# A nanobody against an EthD domain-containing protein

Our target is an EthD domain-containing protein from Alphaproteobacteria: MIKMSFAVYRRPDLTQEQFLDHWFNIHAPIAKKYAKALRIRRYVQLHGGDYEAARQMTQSRGCQPPHDGVVEIWWDSEEDRLAGAASPEGQEGGRLLQADELNFCDMSRSSVMFGVERVIIDELDG

We start from this nanobody, numbered sequentially along the chain: QVQLQESGGGLVQAGGSLRLSCAASGSISKSYIMGWYRQAPGKQREFVAISASKVTILAGSVKGRFTISRDNAKNTVYLQMNSLEPEDTAVYYCNVLNKDNDYWGQGTQVTVSA

Here is the predicted structure of the unmutated complex.
């Protein structure tokens, strides 16, 4: 499996609540509609909050300001990801998702990576 | 459930204009997306335009010729189609999308004669 992790900052003119509302209620439905065509196996939004731990760790470690959320997306392989993205319906979904980001994301501050998970500890039940 | 009523389709000569409308009624959640898709004979359904919040998104093939607008008080979306070409001939479908459901209208035929 290959995973995308996209750390996102909200547009400066939005509150966190407005950002999360658009992301969950507008953007996520578009992603869900095209998930099969894009060959997405799992799609998860990590919604940021006002956590004291984030402020404290940022300060104590000299980190960049916390991002407002992370989307994580899994594919079976890079080959599957590319095949989905190249398909006619996948291209449509990709264009719509990218255009909708203008509604709520500050892409200039945001950061995307791709990688392979290496599980070290897994004690989740269920 | 949500019901979609499409209108405005018909036969028009190339270079002409049509305005499609779609009214949504029934149980609609607070946040939703309205848009238009089309399907030409022998082709897959394709995206034409959507209205999402204050942003509109148009397919590249219709930019500069089509305009989408929305009246939130009436839960109605409009597609203004100008400079119509024979390649625009298709069944046009209204779509309402929210986090729970993907609703489709029955479609309205648009035919553009040479």
């Amino acid at each position: 499996m290959i995973k995308m992790s996209f750390a996102v900052y909200r547009r400066p003119d939005l509150t966190q609540e407005q950002f999360l509302d658009h992301w969950f209620n507008i953007h996520a439905p578009i992603a869900k509609k095209y998930a099969k065509a894009l060959r997405i196996r799992r799609y998860v939004q990590l919604h940021g909050g006002d956590y004291e731990a984030a402020r404290q760790m940022t300060q104590s470690r000299g980190c960049q300001p916390p991002h407002d959320g992370v989307v994580e997306i899994w594919w079976d392989s890079e080959e599957d990801r590319l095949a989905g993205a190249a398909s006619p319906e996948g291209q449509e979904g990709g264009r719509l998702l990218q255009a909708d980001e203008l509604n709520f994301c500050d892409m200039s501050r945001s950061s995307v990576m791709f990688g392979v998970e290496r599980v070290i500890i897994d004690e989740l039940d269920g | 459930q949500v019901q979609l009523q499409e209108s405005g389709g018909g036969l028009v000569q190339a270079g002409g204009s049509l305005r499609l409308s779609c009214a949504a009624s029934g149980s609609i959640s607070k946040s939703y997306i309205m848009g238009w898709y089309r399907q030409a004979p022998g082709k897959q359904r394709e995206f034409v335009a959507i209205s999402a919040s204050k942003v509109t998104i148009l397919a590249g093939s219709v930019k500069g010729r089509f305009t989408i607008s929305r009246d939130n008080a009436k839960n109605t979306v409009y597609l203004q189609m100008n400079s119509l070409e024979p390649e625009d001939t298709a069944v046009y479908y209204c779509n309402v999308l929210n986090k729970d459901n993907d609703y489709w209208g029955q479609g309205t035929q648009v035919t553009v004669s040479a």

Every structure and change in binding you will meet here is computed, and none has been measured.

## The CDR loops and the target's helices

We begin in the binder's CDR3 with Asp102Asn, and predicted binding is sharply reduced. Asp102 forms a salt bridge with target Lys33, whereas the variant cannot be placed reliably on the target. Asparagine keeps roughly the same shape but has no charge, so the charge is probably what matters. The starting sequence remains our working design.

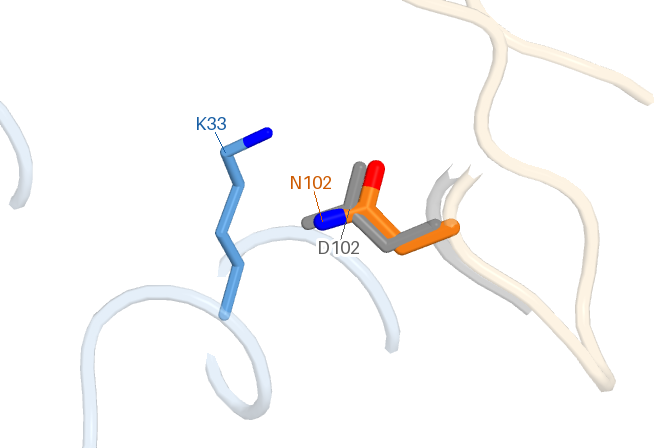
Asp102Asn beside target Lys33, with the variant laid onto the earlier pose, the old side chain in gray, the new one in orange and the target in blue. Each close-up shows one of several predicted models, with close polar atoms joined by dashes; a bond that most other predictions lack is treated as absent in the text.

Tyr32Arg/Val55Ile, in CDR1 and CDR2, is expected to be a much weaker binder. Tyr32 has no consistent contact with the target, while Val55 rests against target Asn103. The variant's pose is uncertain, and we cannot separate the added charge from the added bulk.

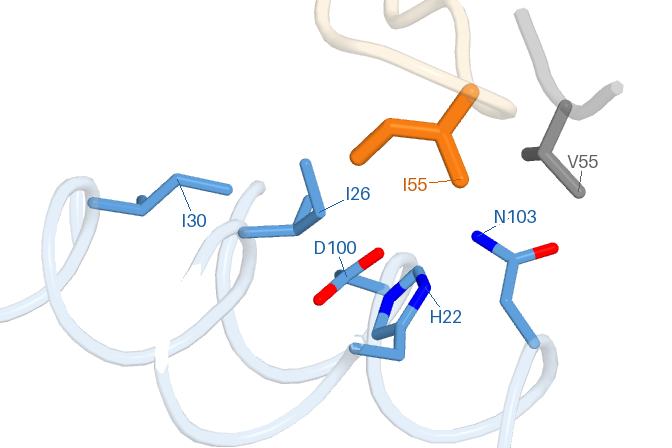
Val55Ile with target His22, Ile26, Ile30, Asp100 and Asn103.

With Ser31Val in CDR1, predicted binding is reduced. The serine lies against target Asn25, and the valine variant has no dependable pose. A branched, nonpolar side chain may be a poor match for this polar neighbor.

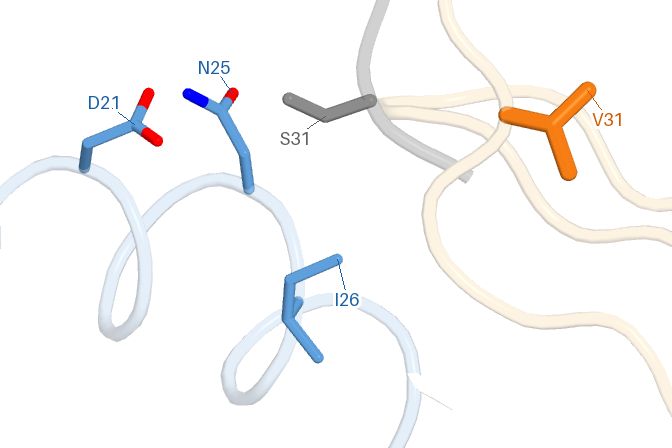
Ser31Val, laid onto the earlier pose, near target Asp21, Asn25 and Ile26.

Leu97Arg in CDR3 brings a large reduction in predicted binding. Leu97 sits against target Pro29, Ile30 and Lys33. We have no trustworthy pose for the arginine, but a positive charge plausibly suits neither the hydrophobic patch nor the lysine beside it.

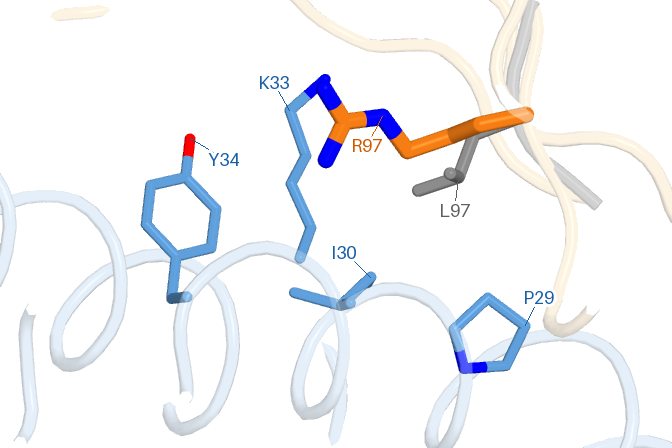
Leu97Arg, laid onto the earlier pose, with target Pro29, Ile30, Lys33 and Tyr34.

Further along that loop, Lys99Tyr is expected to be a weaker binder. The lysine only grazes target Phe24, Asn25, Pro29 and Lys32. A rigid ring might be hard to fit here, though with the variant's pose unresolved, that is a guess. We still have the starting design.

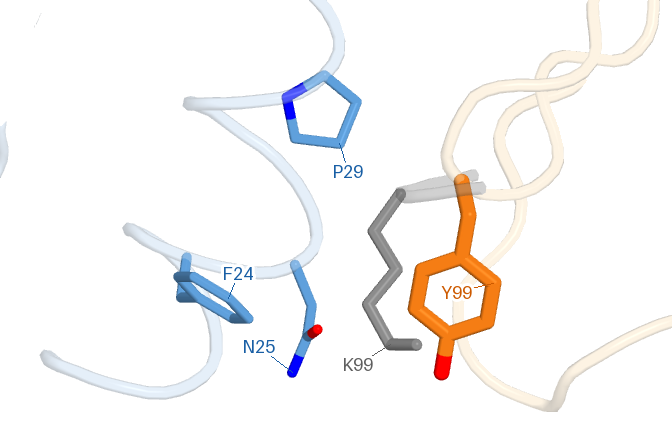
Lys99Tyr near target Phe24, Asn25 and Pro29.

## CDR2 and its surroundings

Now take Ala52Met/Ile57Glu, both in CDR2: predicted binding is improved. Ala52 touches target Ile26. The longer methionine reaches target Ile30, Leu96 and Asp100 instead, and makes a backbone hydrogen bond with target Asn103. Glu57 keeps the isoleucine's contacts with target Leu96 and Ala99 and adds a salt bridge to target Arg95.

Elsewhere, binder Ser31 gains contact with target Ile26, and binder Val55 with target Ala99. Fuller packing and a new charge pair could both help, and we cannot divide the credit. This becomes the working design.

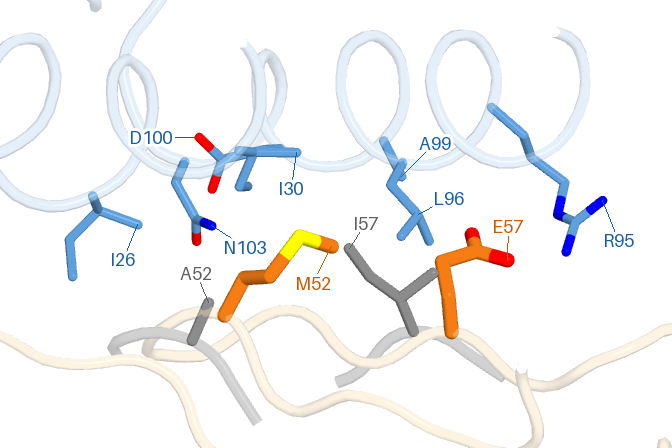
Ala52Met/Ile57Glu among target Ile26, Ile30, Arg95, Leu96, Ala99, Asp100 and Asn103.

Ala59Ser/Asp102Glu leaves predicted binding essentially unchanged. In CDR2, serine brushes target Arg95 just as alanine does. In CDR3, glutamate preserves the salt bridge to target Lys33, although binder Asn95 loses its hydrogen bond to that lysine. Neither mutation is carried forward from this variant.

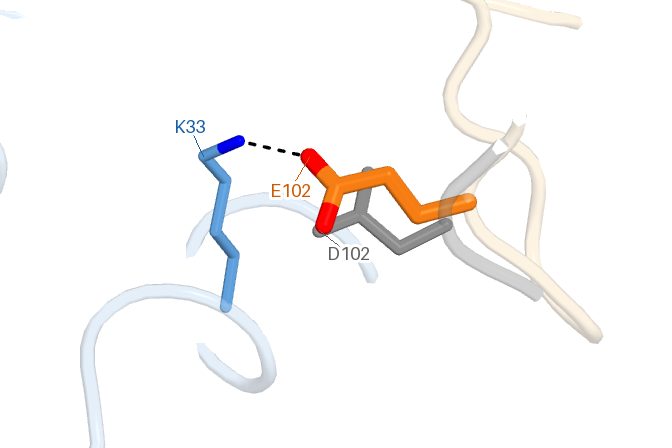
Asp102Glu beside target Lys33.

For Ser53Arg/Asn95Tyr/Asn98Leu, predicted binding is greatly reduced. Ser53 in CDR2 skims target His22 and Asn103. In CDR3, Asn95 hydrogen-bonds to target Lys33 and Asn98 has only a glancing contact with target Pro29. Small polar residues give way to bulkier ones, so crowding is possible, but no reliable pose emerges and no single mutation can be blamed.

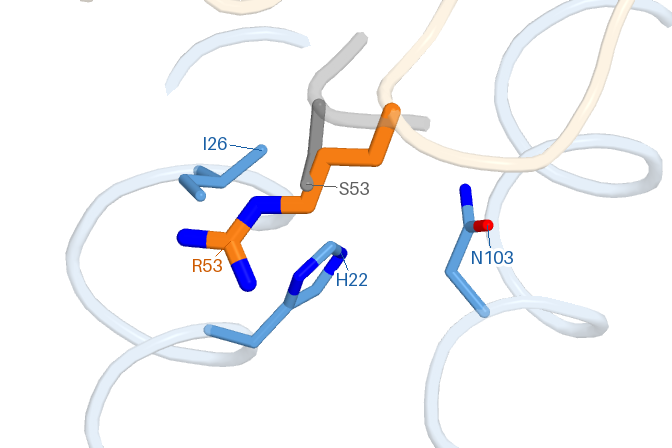
Ser53Arg near target His22, Ile26 and Asn103.

Ser31Asp/Val55Gln/Lys99Tyr is also expected to be a far weaker binder, with an uncertain pose. In the working design, Ser31 contacts target Ile26, Val55 nestles against target Ala99, Leu102 and Asn103, and Lys99 meets the target only lightly. Added polarity at binder positions 31 and 55 may spoil that packing. Remember, though, that Lys99Tyr by itself already reduced predicted binding.

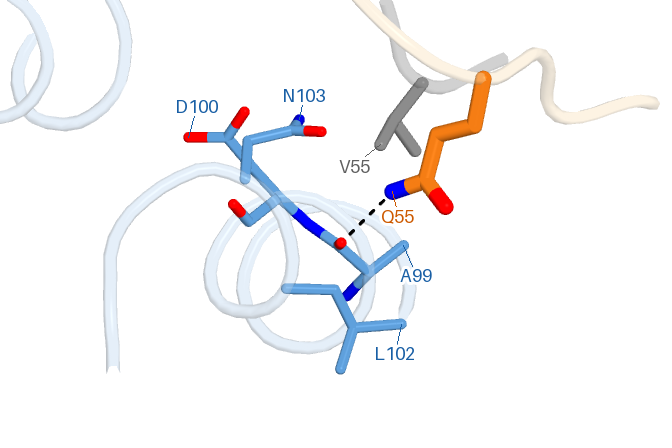
Val55Gln with target Ala99, Asp100, Leu102 and Asn103.

## CDR3 and the surface around target Lys33

Asn98Glu on its own reduces predicted binding substantially, and the variant cannot be positioned with confidence. The asparagine scarcely reaches target Pro29, so the contacts do not explain this. It may matter for the shape of the loop.

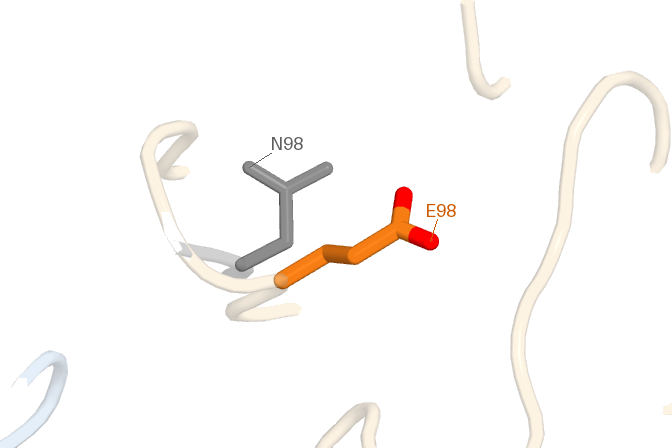
Asn98Glu, with no target residue close enough to be drawn.

Ser31Gln/Met52His/Leu97Trp changes all three loops and is expected to be a weaker binder. Gln31 touches target Asn25 rather than Ile26. His52 lies against target Ile26 and Ile30 and hydrogen-bonds to the Ile26 backbone, but gives up methionine's contacts with target Leu96, Asp100 and Asn103. Trp97 keeps target Lys33 while trading Pro29 for Lys32.

The whole nanobody shifts. Its framework Tyr37 switches its hydrogen bond from target Tyr34 to Glu92, and its Phe47 leaves target Leu96, which binder Val55 now touches. Binder Ile33 moves from target Ile26 toward Lys33. The new arrangement apparently fits less well, and the working design stays as it is.

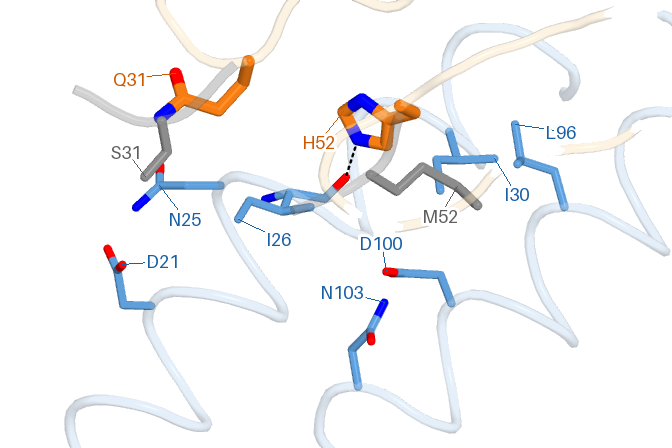
Met52His and Ser31Gln with target Asp21, Asn25, Ile26, Ile30, Leu96, Asp100 and Asn103.

With Asp102Glu alone, predicted binding is improved. The longer side chain keeps the salt bridge and also packs against target Lys33. That may outweigh the hydrogen bonds lost from binder Tyr37 to target Tyr34 and from binder Asn95 to target Lys33. The contacts do not make clear why the same mutation showed no gain alongside Ala59Ser. Glu102 joins the working design.

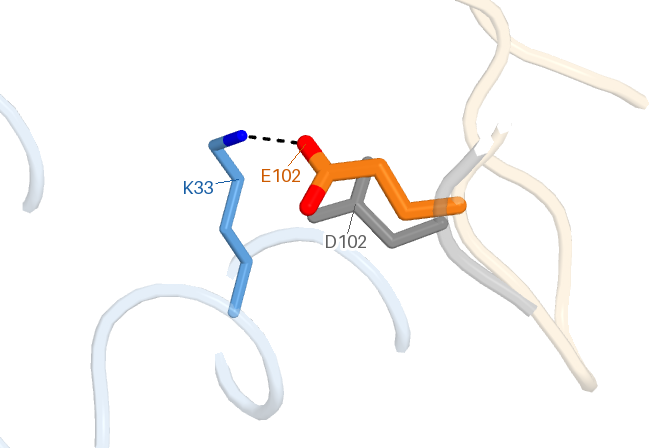
Asp102Glu next to target Lys33.

## CDR1, CDR2 and the surface around target Ile26

Ile33Val in CDR1 is expected to be a stronger binder. Valine retains the isoleucine's contacts with target Ile26 and Ile30, and binder Leu97 regains contact with target Ile30. Perhaps a smaller hydrophobic residue lets its neighbors settle closer. We carry it forward.

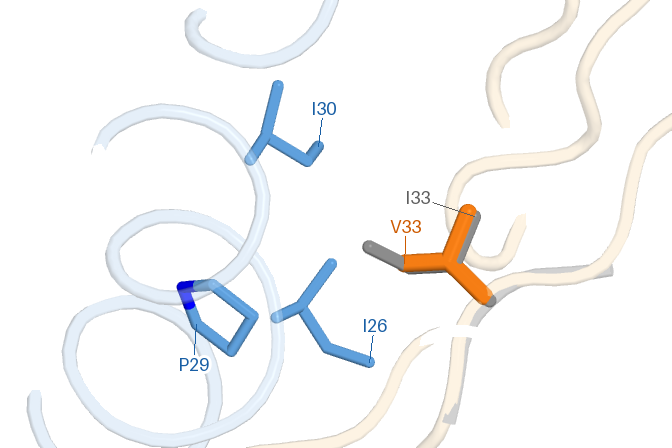
Ile33Val with target Ile26, Pro29 and Ile30.

Next comes Ser29Thr/Ser53Gly/Lys99Val, and predicted binding is improved. Neither serine nor threonine at binder position 29 holds a steady contact. Gly53 grazes target His22 and Asn103 as the serine does, and Val99 takes over the contact that Lys99 by now makes with target Phe24. Binder Glu102 loses its packing against target Lys33 but keeps the salt bridge. These contacts offer no clear reason for the gain, and all three mutations enter the working design together.

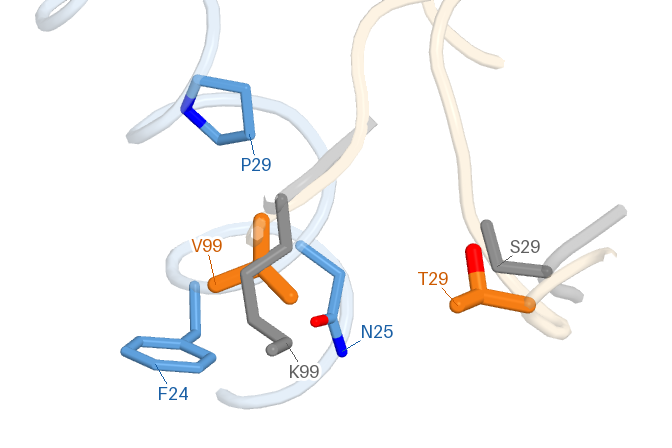
Lys99Val and Ser29Thr, with target Phe24, Asn25 and Pro29.

When we make Met52Leu in CDR2, predicted binding is reduced. Leucine still touches target Ile30 and Asp100 and keeps the backbone hydrogen bond with target Asn103, but it misses target Leu96. Methionine's longer, unbranched chain seems better able to span this site, so we keep it.

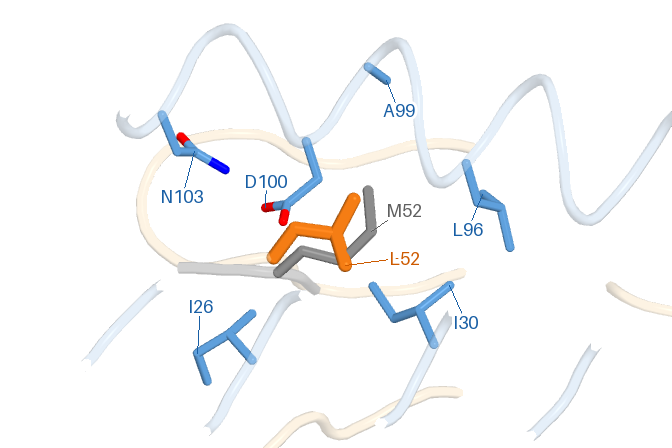
Met52Leu among target Ile26, Ile30, Leu96, Ala99, Asp100 and Asn103.

Back in CDR1, Ser31Ile is expected to be a weaker binder. In the working design, the serine hydrogen-bonds to target Asp21 and lies against target Asn25 and Ile26. Isoleucine makes no lasting contact at all. Binder Tyr32 takes over at target Asn25 and Ile26, and binder Val99 gains a backbone hydrogen bond with target Lys32, but these apparently do not compensate. As the valine at position 31 suggested, this spot seems to suit a small polar residue.

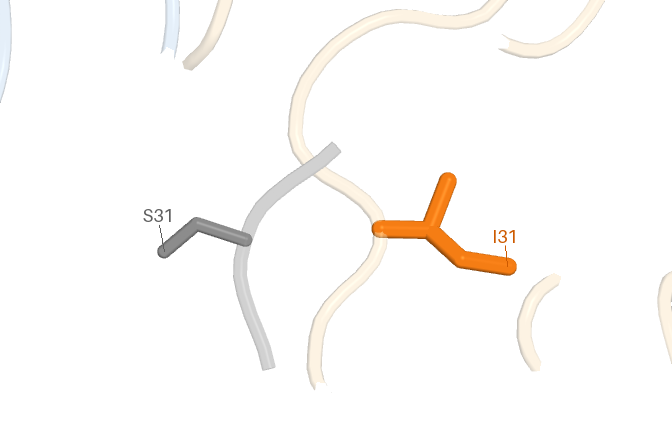
Ser31Ile, with the earlier binder laid onto the new pose and no target residue near enough to be drawn.

## The interface as a whole

The best design combines Ser29Thr/Ile33Val/Ala52Met/Ser53Gly/Ile57Glu/Lys99Val/Asp102Glu. It has a confidently modelled interface and is expected to be a much stronger binder than the starting nanobody.

Here is its sequence: QVQLQESGGGLVQAGGSLRLSCAASGSITKSYVMGWYRQAPGKQREFVAISMGKVTELAGSVKGRFTISRDNAKNTVYLQMNSLEPEDTAVYYCNVLNVDNEYWGQGTQVTVSA

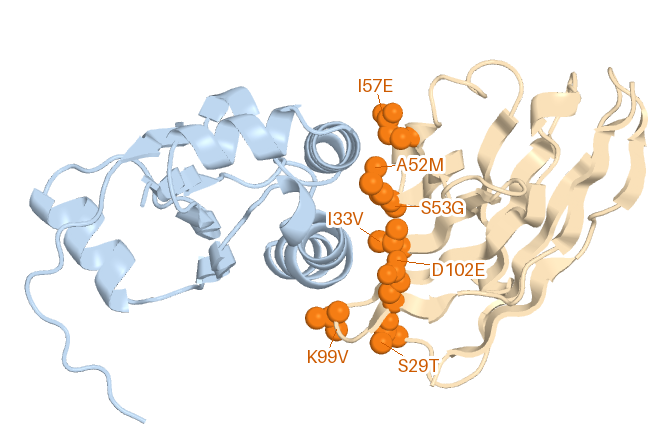
The whole final complex, with the target in pale blue, the binder in pale orange and side chains that differ from the start as orange spheres.

So what does this target want? The predictions favor well-fitted hydrophobic side chains against its helices. On the binder, that means a compact valine at 33 against target Ile26 and Ile30, leucine at 97 against target Pro29, Ile30 and Lys33, and a flexible methionine at 52 spanning target Ile30 and Leu96. The binder's Phe47 and Ile50 also cover target Leu96, and its Tyr37 rests on target Lys33.

Around that core, the predictions favor an acid at binder position 102, preferably glutamate, for target Lys33. Binder Glu57 pairs similarly with target Arg95, though it was never tested alone. A small serine at binder position 31 suits target Asp21 and Asn25. Binder Val55 covers target Ala99, Leu102 and Asn103, while backbone hydrogen bonds tie CDR2 to target Arg95 and Asn103.

On the binder, the predictions argue against neutralizing position 102, putting arginine at 97, branched hydrophobic residues at 31, leucine at 52 or tyrosine at 99. They also favor leaving Asn98 in place, even though it hardly meets the target.